# Reading a Nanobody Interface Through Its Replacements

A lone tryptophan, the only one in the chain, helps shape the surface studied here. It belongs to a bacterial helix-turn-helix transcriptional regulator, a member of a large family of DNA-binding proteins. The binder is a nanobody, a single antibody domain that meets its target through three loops (CDR1, CDR2 and CDR3) and, here, part of its framework.

Target, helix-turn-helix transcriptional regulator: MSLSKQQSTQLKTFGAAVRRLRNAQNLTQERLAERVQLNPRTVQKIEAGDVNILLTTVFRIQKALGCRWEDLLG

Starting nanobody: QVQLQESGGGLVQAGGSLRLSCAASGYTVSDYVMGWYRQAPGKEREFVAAIFPKGFTLYADSVKGRFTISRDNAKNTVYLQMNSLKPEDTAVYYCAAIDDTPTLTYYWGQGTQVTVSS

Predicted starting complex, target first:
Amino acid sequence: MSLSKQQSTQLKTFGAAVRRLRNAQNLTQERLAERVQLNPRTVQKIEAGDVNILLTTVFRIQKALGCRWEDLLG
Amino acid sequence: QVQLQESGGGLVQAGGSLRLSCAASGYTVSDYVMGWYRQAPGKEREFVAAIFPKGFTLYADSVKGRFTISRDNAKNTVYLQMNSLKPEDTAVYYCAAIDDTPTLTYYWGQGTQVTVSS
């Protein structure tokens, strides 16, 4: 697996975890976007693994979801 | 006291490779988010790559696919493998340990120079 494909796989796995944890709390993408100071389109792309993310965005998402790090990052 | 010491910088031609090391003392690298940042003359320090305690990694768009961050817990050391180097990668590279308590706290190394000639 190429380095680029490995990095893309991590982003997709992260995005899937965000979506699962958000849905478990009955939050819309719009409400999550408000909590993390992003537009809803960016949250959609993050959950799909279609966009790179800032390090600070990872910390904001964990705080907004109130989840354990192992639930978000494995 | 947290201390970080970078090494492995140098002069390399475009297309070449370098491996940077960041040896840590006073704490365990696997307990922190470890990162690499770089600063070119006249520019702000910018994010390059990070590795989380559980092994999740992030990269800046400009280095994705070319650079790889890794960690050797036995040596308490973080690495940055830099392949396909470009003149635009020329900078002082800084290792950072990032404490994610209520506010982010950065512990910086002293930096290592990377110069990529065309």
């Amino acid at each position: 697996m190429s380095l680029s494909k490995q990095q893309s796989t991590q982003l997709k796995t992260f995005g899937a975890a965000v979506r699962r944890l958000r849905n478990a709390q009955n939050l819309t993408q719009e409400r999550l976007a408000e909590r993390v100071q992003l537009n809803p389109r960016t949250v959609q792309k993050i959950e799909a693994g279609d966009v790179n993310i800032l390090l600070t965005t990872v910390f904001r998402i964990q705080k907004a979801l109130g989840c354990r790090w192992e639930d978000l990052l494995g | 006291q947290v201390q970080l010491q970078e090494s492995g910088g140098g002069l390399v031609q475009a297309g070449g490779s370098l491996r940077l090391s960041c040896a840590a003392s006073g704490y365990t690298v696997s307990d922190y988010v470890m990162g690499w940042y770089r600063q070119a003359p006249g520019k702000e320090r910018e994010f390059v790559a990070a590795i989380f305690p559980k092994g999740f990694t992030l990269y800046a768009d400009s280095v994705k696919g070319r650079f790889t961050i890794s960690r050797d817990n036995a040596k308490n050391t973080v690495y940055l493998q830099m392949n396909s180097l470009k003149p635009e990668d020329t900078a002082v590279y800084y290792c950072a340990a990032i404490d994610d308590t209520p506010t982010l706290t950065y512990y910086w190394g002293q930096g290592t120079q990377v110069t990529v000639s065309s």

Numbering is sequential along each chain. The tryptophan is W69 of the target, and near it lie the target's L55, V58, F59 and L73, a largely greasy surface. Q10 and F14 extend the site on one side, while Q7 and N52 offer polar groups at its edge. In the starting design, the binder's F52 in CDR2 rests against L55, V58, F59, W69 and L73, and its D100 in CDR3 touches F59 and hydrogen-bonds to W69.

All structures and binding outcomes here are computed from modelled complexes of nanobody and target; none is measured. Each round applies one or more replacements to the reference, the best design so far, and a variant becomes the new reference only if it is predicted to bind better.

## Round 1: A50S, F52I and F56I

All three replacements fall in CDR2. In the reference, A50 touches the target's L55, F52 covers the greasy patch around W69, and F56 sits against Q10, F14 and L73.

The variant is predicted to bind far worse, so the starting design remains the reference. The model finds no reliable placement for it, leaving no new contacts to read. A likely factor is the loss of two aromatic rings from a site rich in greasy and aromatic side chains, though the effect of A50S cannot be separated.

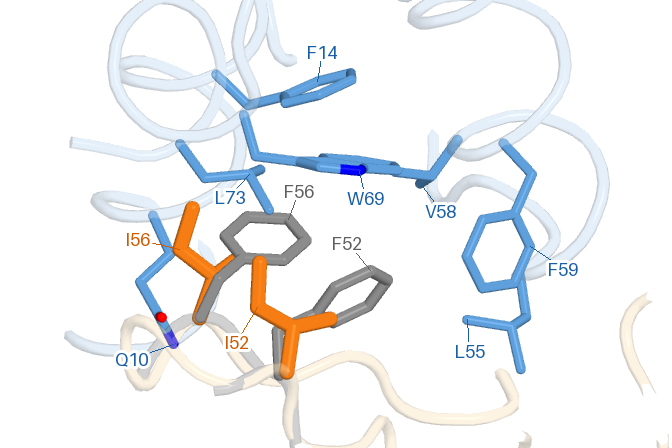
Close-up of F52I and F56I, with the old side chains gray, the new ones orange and the target's residues, including F14, F59, W69 and L73, blue; the variant is laid onto the earlier design's pose. These views use one predicted model apiece and draw its polar contacts as dashes; the description keeps to bonds found in a majority of the models.

## Round 2: G55M

G55, also in CDR2, has no side chain beyond a hydrogen and makes only slight contact with the target's Q10. Methionine adds a long, flexible, greasy chain.

Predicted affinity increases, and G55M is carried forward. Yet M55 still only grazes Q10. Elsewhere, the binder's K54 now touches L73 and its D100 pairs with the binder's own K63, while A50 loses L55, F52 loses F59 and L58 loses I53. These contacts do not explain the gain.

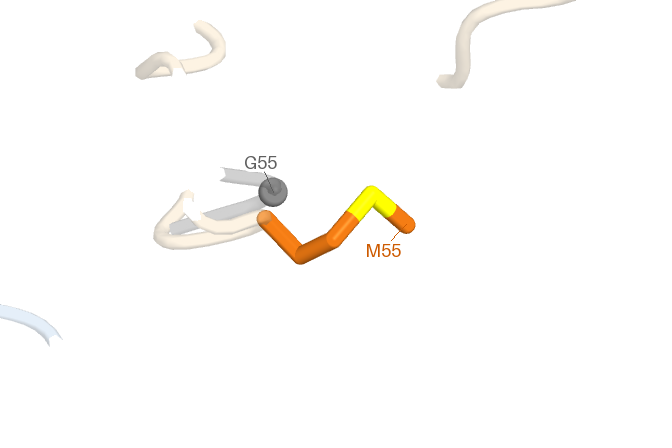
Close-up of G55M; no target residue is close enough to be drawn.

## Round 3: F52L, M55S and F56K

Here F52 lies against the target's L55, V58, W69 and L73, M55 brushes Q10, and F56 contacts Q10, F14 and L73. The replacements bring a smaller greasy chain, a small polar one and a positively charged one.

This is a far poorer predicted binder, and the reference stands. Its pose is too uncertain to show what the new side chains touch. Lysine's charge probably suits the surroundings of F14 and L73 badly, but the three changes cannot be told apart.

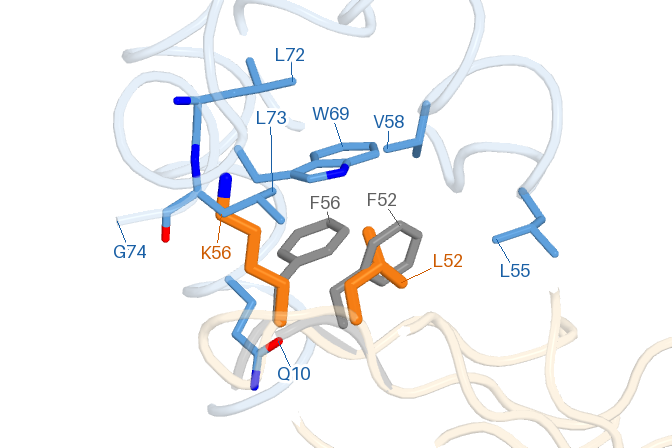
Close-up of F52L and F56K near the target's Q10, L55, W69 and L73, with the variant laid onto the earlier design's pose.

## Round 4: F52M and L58R

F52 keeps the same neighbours as in the previous round, and L58, further along CDR2, rests on the target's L55. Methionine is greasy but not aromatic; arginine is long and positively charged.

Predicted binding is far weaker, and neither replacement is kept. Again the model settles on no trustworthy arrangement. Placing a charge where leucine met L55 is a plausible cause, with the loss of the ring at position 52 as a possible contributor.

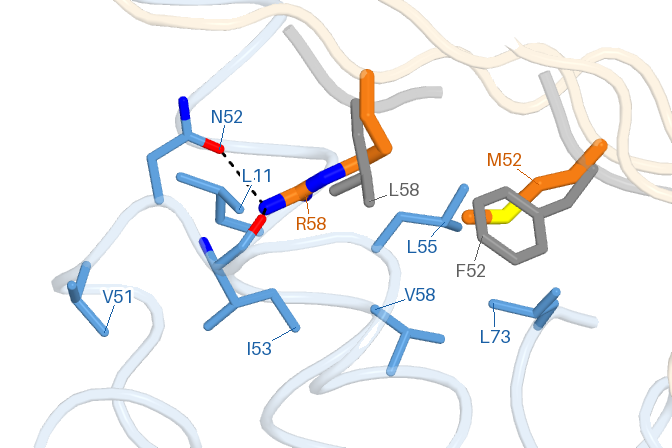
Close-up of L58R and F52M near the target's I53, L55, V58 and L73.

## Round 5: Y32F and D100I

Y32, in CDR1, has no steady contact with the target. D100, in CDR3, touches the target's F59 and is paired with the binder's K63. Phenylalanine removes a hydroxyl group, and isoleucine exchanges a negative charge for a greasy branched chain.

The pair is predicted to bind better and becomes the new reference. I100 now lies against both F59 and W69, while F32 still touches nothing steadily. A50 regains L55 and L58 regains I53; V33 loses F59, K54 loses L73, and G65 loses its backbone hydrogen bond to Q7. An uncharged, greasy residue probably suits the two aromatic rings better than aspartate, although Y32F came along with it.

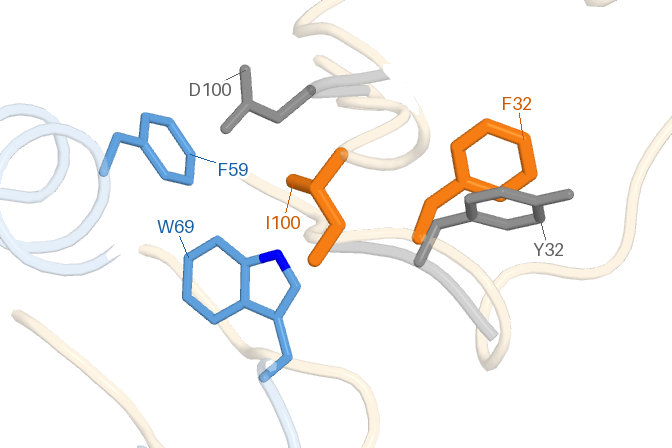
Close-up of D100I and Y32F near the target's F59 and W69, with the old binder laid onto the new pose.

## Round 6: M55F, F56Y and L58D

In the reference, M55 grazes the target's Q10, F56 contacts Q10, F14 and L73, and L58 lies against I53 and L55. The variant has a ring at 55, an added hydroxyl at 56 and a negative charge at 58.

Predicted affinity decreases sharply, and the reference is unchanged. No dependable pose emerges. Aspartate's charge is a poor match for greasy I53 and L55, which may account for much of the loss; the parts played by M55F and F56Y remain unknown.

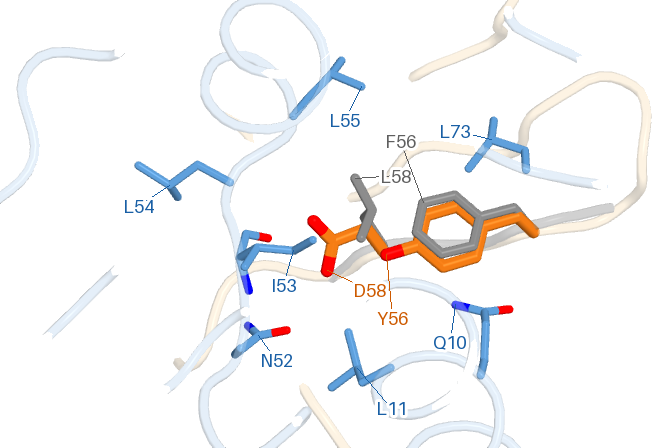
Close-up of L58D and F56Y near the target's Q10, I53, L55 and L73, with the variant laid onto the earlier design's pose.

## Round 7: F56D and I100F

F56 still sits against the target's Q10, F14 and L73, and I100 against F59 and W69. One replacement puts a negative charge in CDR2; the other puts a larger, aromatic side chain in CDR3.

The result is a much poorer predicted binder, and both changes are dropped. The new contacts cannot be read with any confidence. A charge beside F14 and L73 is the likelier problem, but nothing here tests I100F by itself.

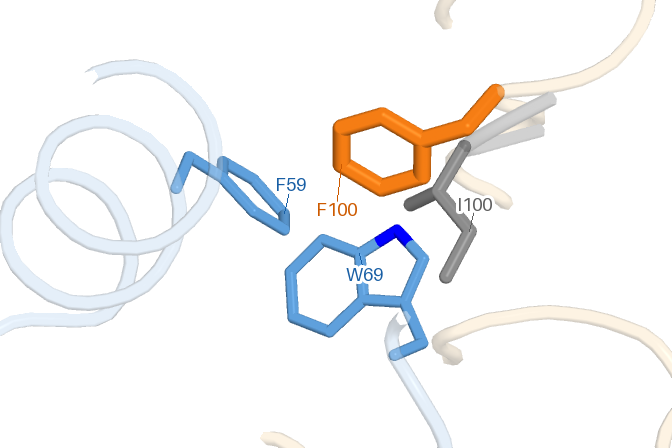
Close-up of I100F near the target's F59 and W69, with the variant laid onto the earlier design's pose.

## Round 8: V33I and I98V

V33, in CDR1, touches the target's L55, and I98, in CDR3, touches F59. These replacements are mild: one greasy side chain gains a carbon and the other loses one.

The variant is predicted to bind worse, and the reference holds. I33 reaches both L55 and F59, but V98 now only skims F59. In addition, F52 loses W69 and I100 loses F59. The shorter valine may give up useful contact, though the paired changes leave this unproven.

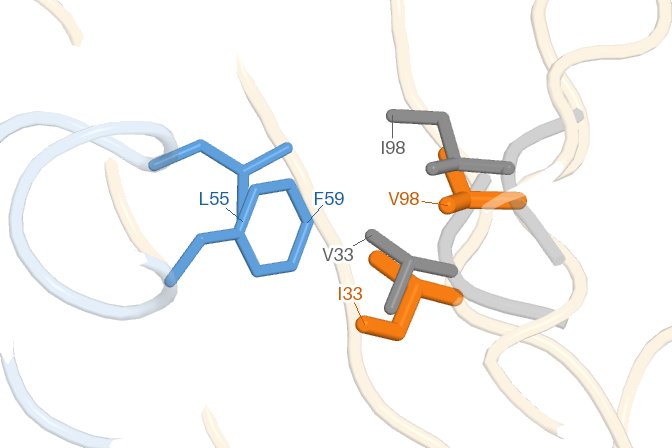
Close-up of V33I and I98V near the target's L55 and F59.

## Round 9: V29F, D31T and M34E

All three positions are in CDR1, and none has steady contact with the target. The replacements introduce an aromatic ring at 29, remove a negative charge at 31 and add one at 34.

Predicted binding is stronger, so all three are carried forward together. The new residues remain out of steady contact too, and the interface offers no explanation for the gain or any way to divide it among them.

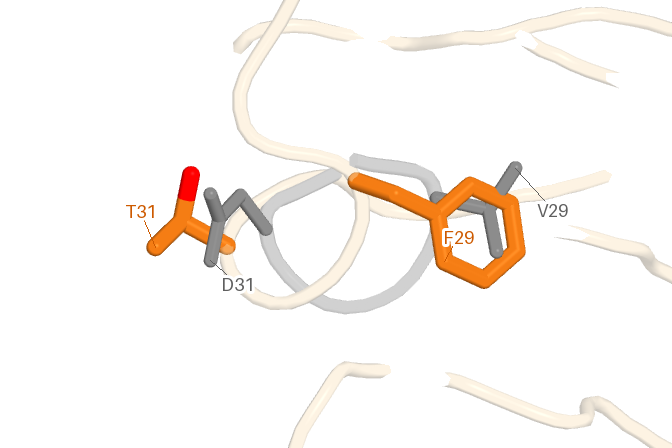
Close-up of V29F and D31T; no target residue is close enough to be drawn.

## Round 10: T101S

T101, in CDR3, makes no steady contact with the target. Serine keeps the hydroxyl and loses a methyl group.

Predicted affinity is essentially unchanged, and the reference keeps T101. S101 makes no steady contact either, which fits so small a change at a position that does not visibly engage the target.

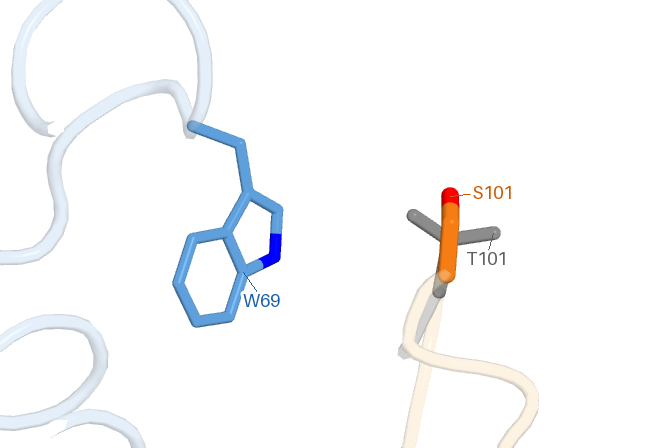
Close-up of T101S near the target's W69.

## Round 11: K54T and F56W

K54 only skims the target's G74, while F56 keeps its place against Q10, F14 and L73. Threonine is shorter and uncharged; tryptophan is larger than phenylalanine and can also hydrogen-bond.

The double replacement is a better predicted binder and becomes the reference. T54's side chain hydrogen-bonds to the backbone of L73 and rests on L73 and G74. W56 bonds to the backbone of Q10 and covers V58 as well as its former neighbours. G65 and F67 gain backbone bonds to Q7, and D61 touches N52, while T57 loses a hydrogen bond to Q10 and L58 loses I53. The larger aromatic surface and added polar contacts probably help, but the two changes share the credit.

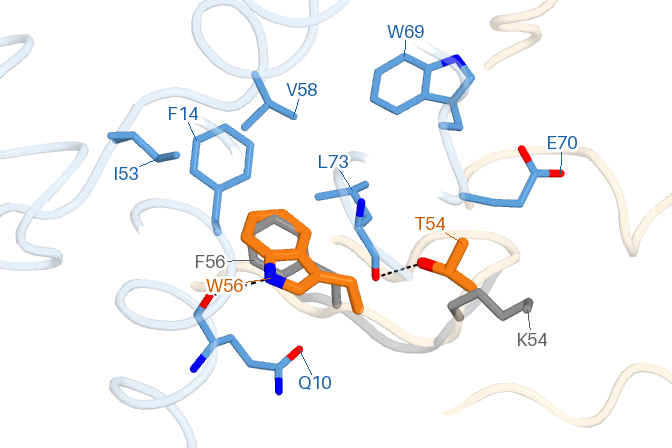
Close-up of F56W and K54T near the target's Q10, F14, V58 and L73.

## Round 12: W56F and I100D

W56 makes the contacts just described, and I100 rests on the target's F59 and W69. This variant restores the earlier phenylalanine at 56 and the original aspartate at 100.

It is predicted to bind far worse, and the reference keeps W56 and I100. F56 still meets Q10, F14 and L73 but loses V58 and the hydrogen bond. D100 barely reaches W69. T57 regains its bond to Q10 and L58 regains I53, while T54 loses its bond to L73. Aspartate's charge probably sits poorly beside the aromatic pair, though the loss is shared with W56F.

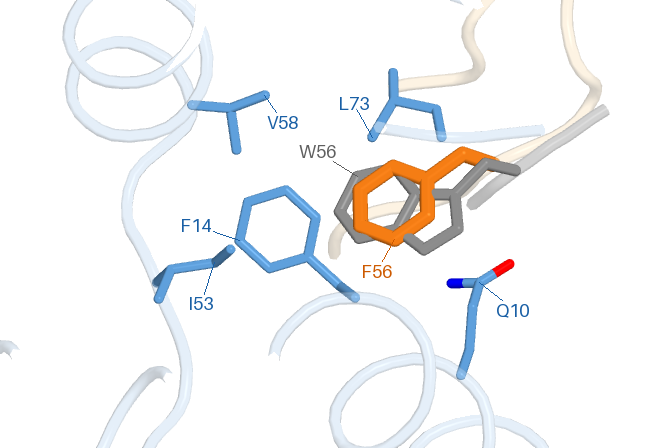
Close-up of W56F near the target's Q10, F14, V58 and L73.

## Round 13: L58E and I100P

L58 lies against the target's L55, and I100 against F59 and W69. Glutamate brings a negative charge to CDR2, and proline brings a rigid ring to CDR3.

Predicted binding is much weaker, and neither change is adopted. The model gives no firm pose to interpret. A charge facing L55 is a reasonable suspect, while the share due to proline stays open.

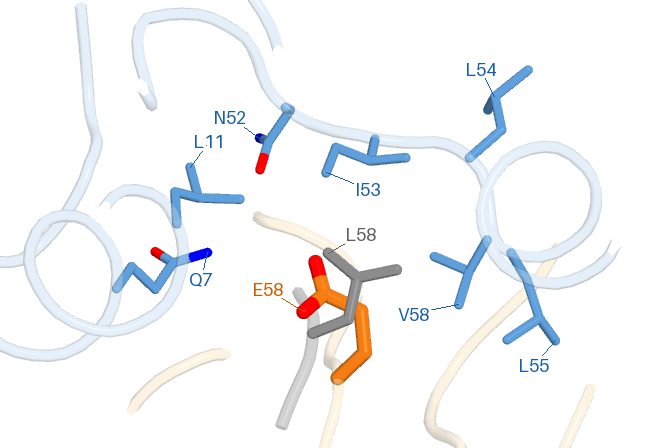
Close-up of L58E near the target's I53, L55 and V58.

## Round 14: T54K, W56F and L58F

T54 bonds to the backbone of the target's L73, W56 spans Q10, F14, V58 and L73, and L58 touches L55. Two replacements restore residues from an earlier reference; the third puts a bulkier aromatic chain at 58.

Predicted affinity drops by a large margin, and the reference stays. K54 hardly meets L73, F56 touches Q10, T13 and L73, and F58 shifts to I53 and V58. I100 gains a backbone bond to W69, but F52 loses V58, and G65 and F67 lose their bonds to Q7. Since the earlier reference with K54 and F56 was less severely behind, L58F probably adds to the harm, perhaps through its size.

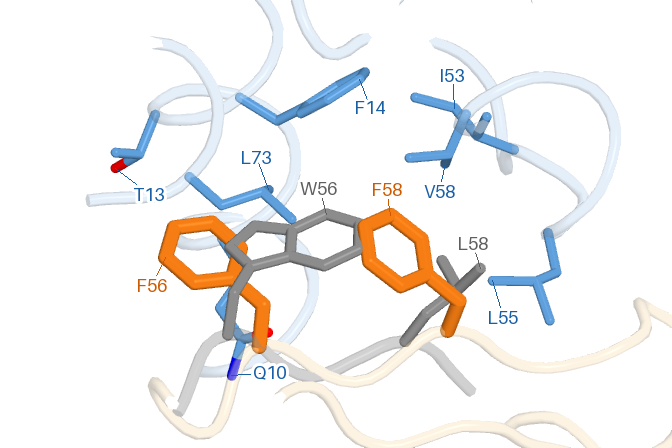
Close-up of W56F and L58F near the target's Q10, I53, L55, V58 and L73.

## Round 15: I100V

I100 rests on the target's F59 and W69. Valine is also greasy and branched, but one carbon shorter.

The variant is predicted to bind about as well as the reference, which keeps I100. V100 touches the same F59 and W69, so either side chain seems able to serve this spot.

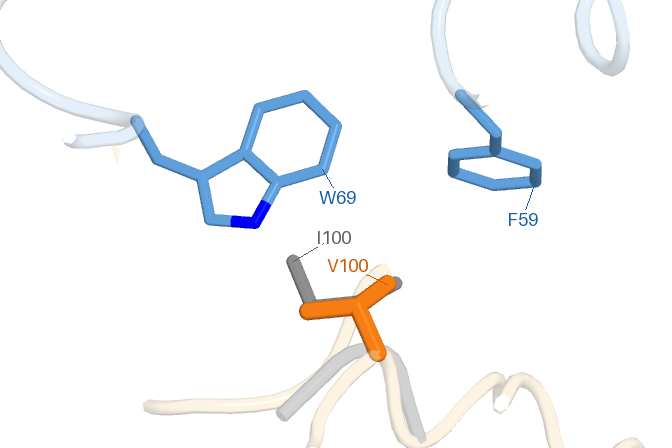
Close-up of I100V near the target's F59 and W69.

## Round 16: F52R, W56F and Y59A

F52 covers the target's L55, V58, F59, W69 and L73. W56 spans Q10, F14, V58 and L73, and Y59 touches Q7 while its backbone bonds to N52. The replacements are a charged chain, a smaller ring and a very small side chain.

This is a far poorer predicted binder, and the reference is retained. No credible pose is found. Arginine's charge is probably ill suited to the greasy patch, but the separate effects cannot be resolved.

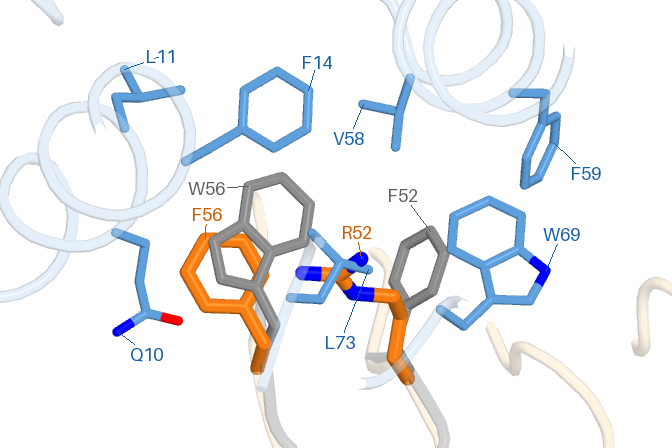
Close-up of F52R and W56F near the target's F14, V58, F59, W69 and L73, with the variant laid onto the earlier design's pose.

## The Final Design and Its Lessons

The best design is the reference set in round 11. It carries V29F, Y32F, D31T, M34E, K54T, G55M, F56W and D100I, and is predicted to bind far better than the starting nanobody.

Final nanobody: QVQLQESGGGLVQAGGSLRLSCAASGYTFSTFVEGWYRQAPGKEREFVAAIFPTMWTLYADSVKGRFTISRDNAKNTVYLQMNSLKPEDTAVYYCAAIDITPTLTYYWGQGTQVTVSS

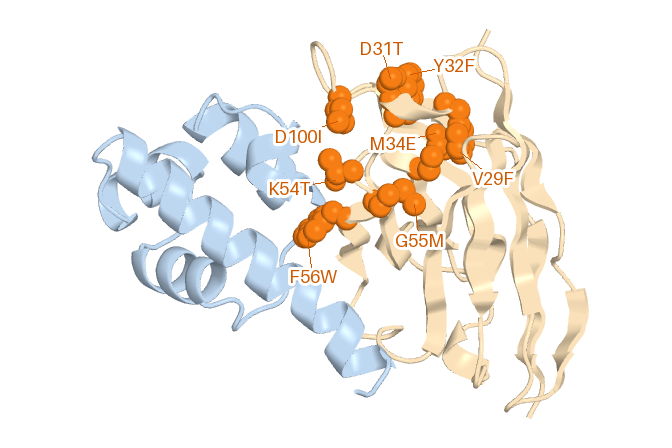
The whole final complex, with the target pale blue, the binder pale orange and the side chains that differ from the start shown as orange spheres.

The predictions favor a binder that covers this target's greasy patch with greasy side chains and meets its polar edge with hydrogen bonds. Binder position 52 lies at the center: phenylalanine is kept throughout, and every variant replacing it is predicted to be far worse, though always with other changes present. Position 56 favors a large aromatic residue, with tryptophan in the best design. Position 58 favors leucine; charged residues and phenylalanine appear there only in losing combinations. Position 100 favors isoleucine or valine against F59 and W69, and aspartate looks unsuitable.

At the edges, threonine at 54 can bond to the backbone of L73, while the binder's backbone at 57, 59, 65 and 67 meets Q10, N52 and Q7. Methionine at 55 helps by itself in the predictions, for reasons the contacts do not show, as is also true of the CDR1 changes at 29, 31 and 34. Above all, the predictions advise against placing charges on the greasy patch or trimming the aromatic side chains that cover it.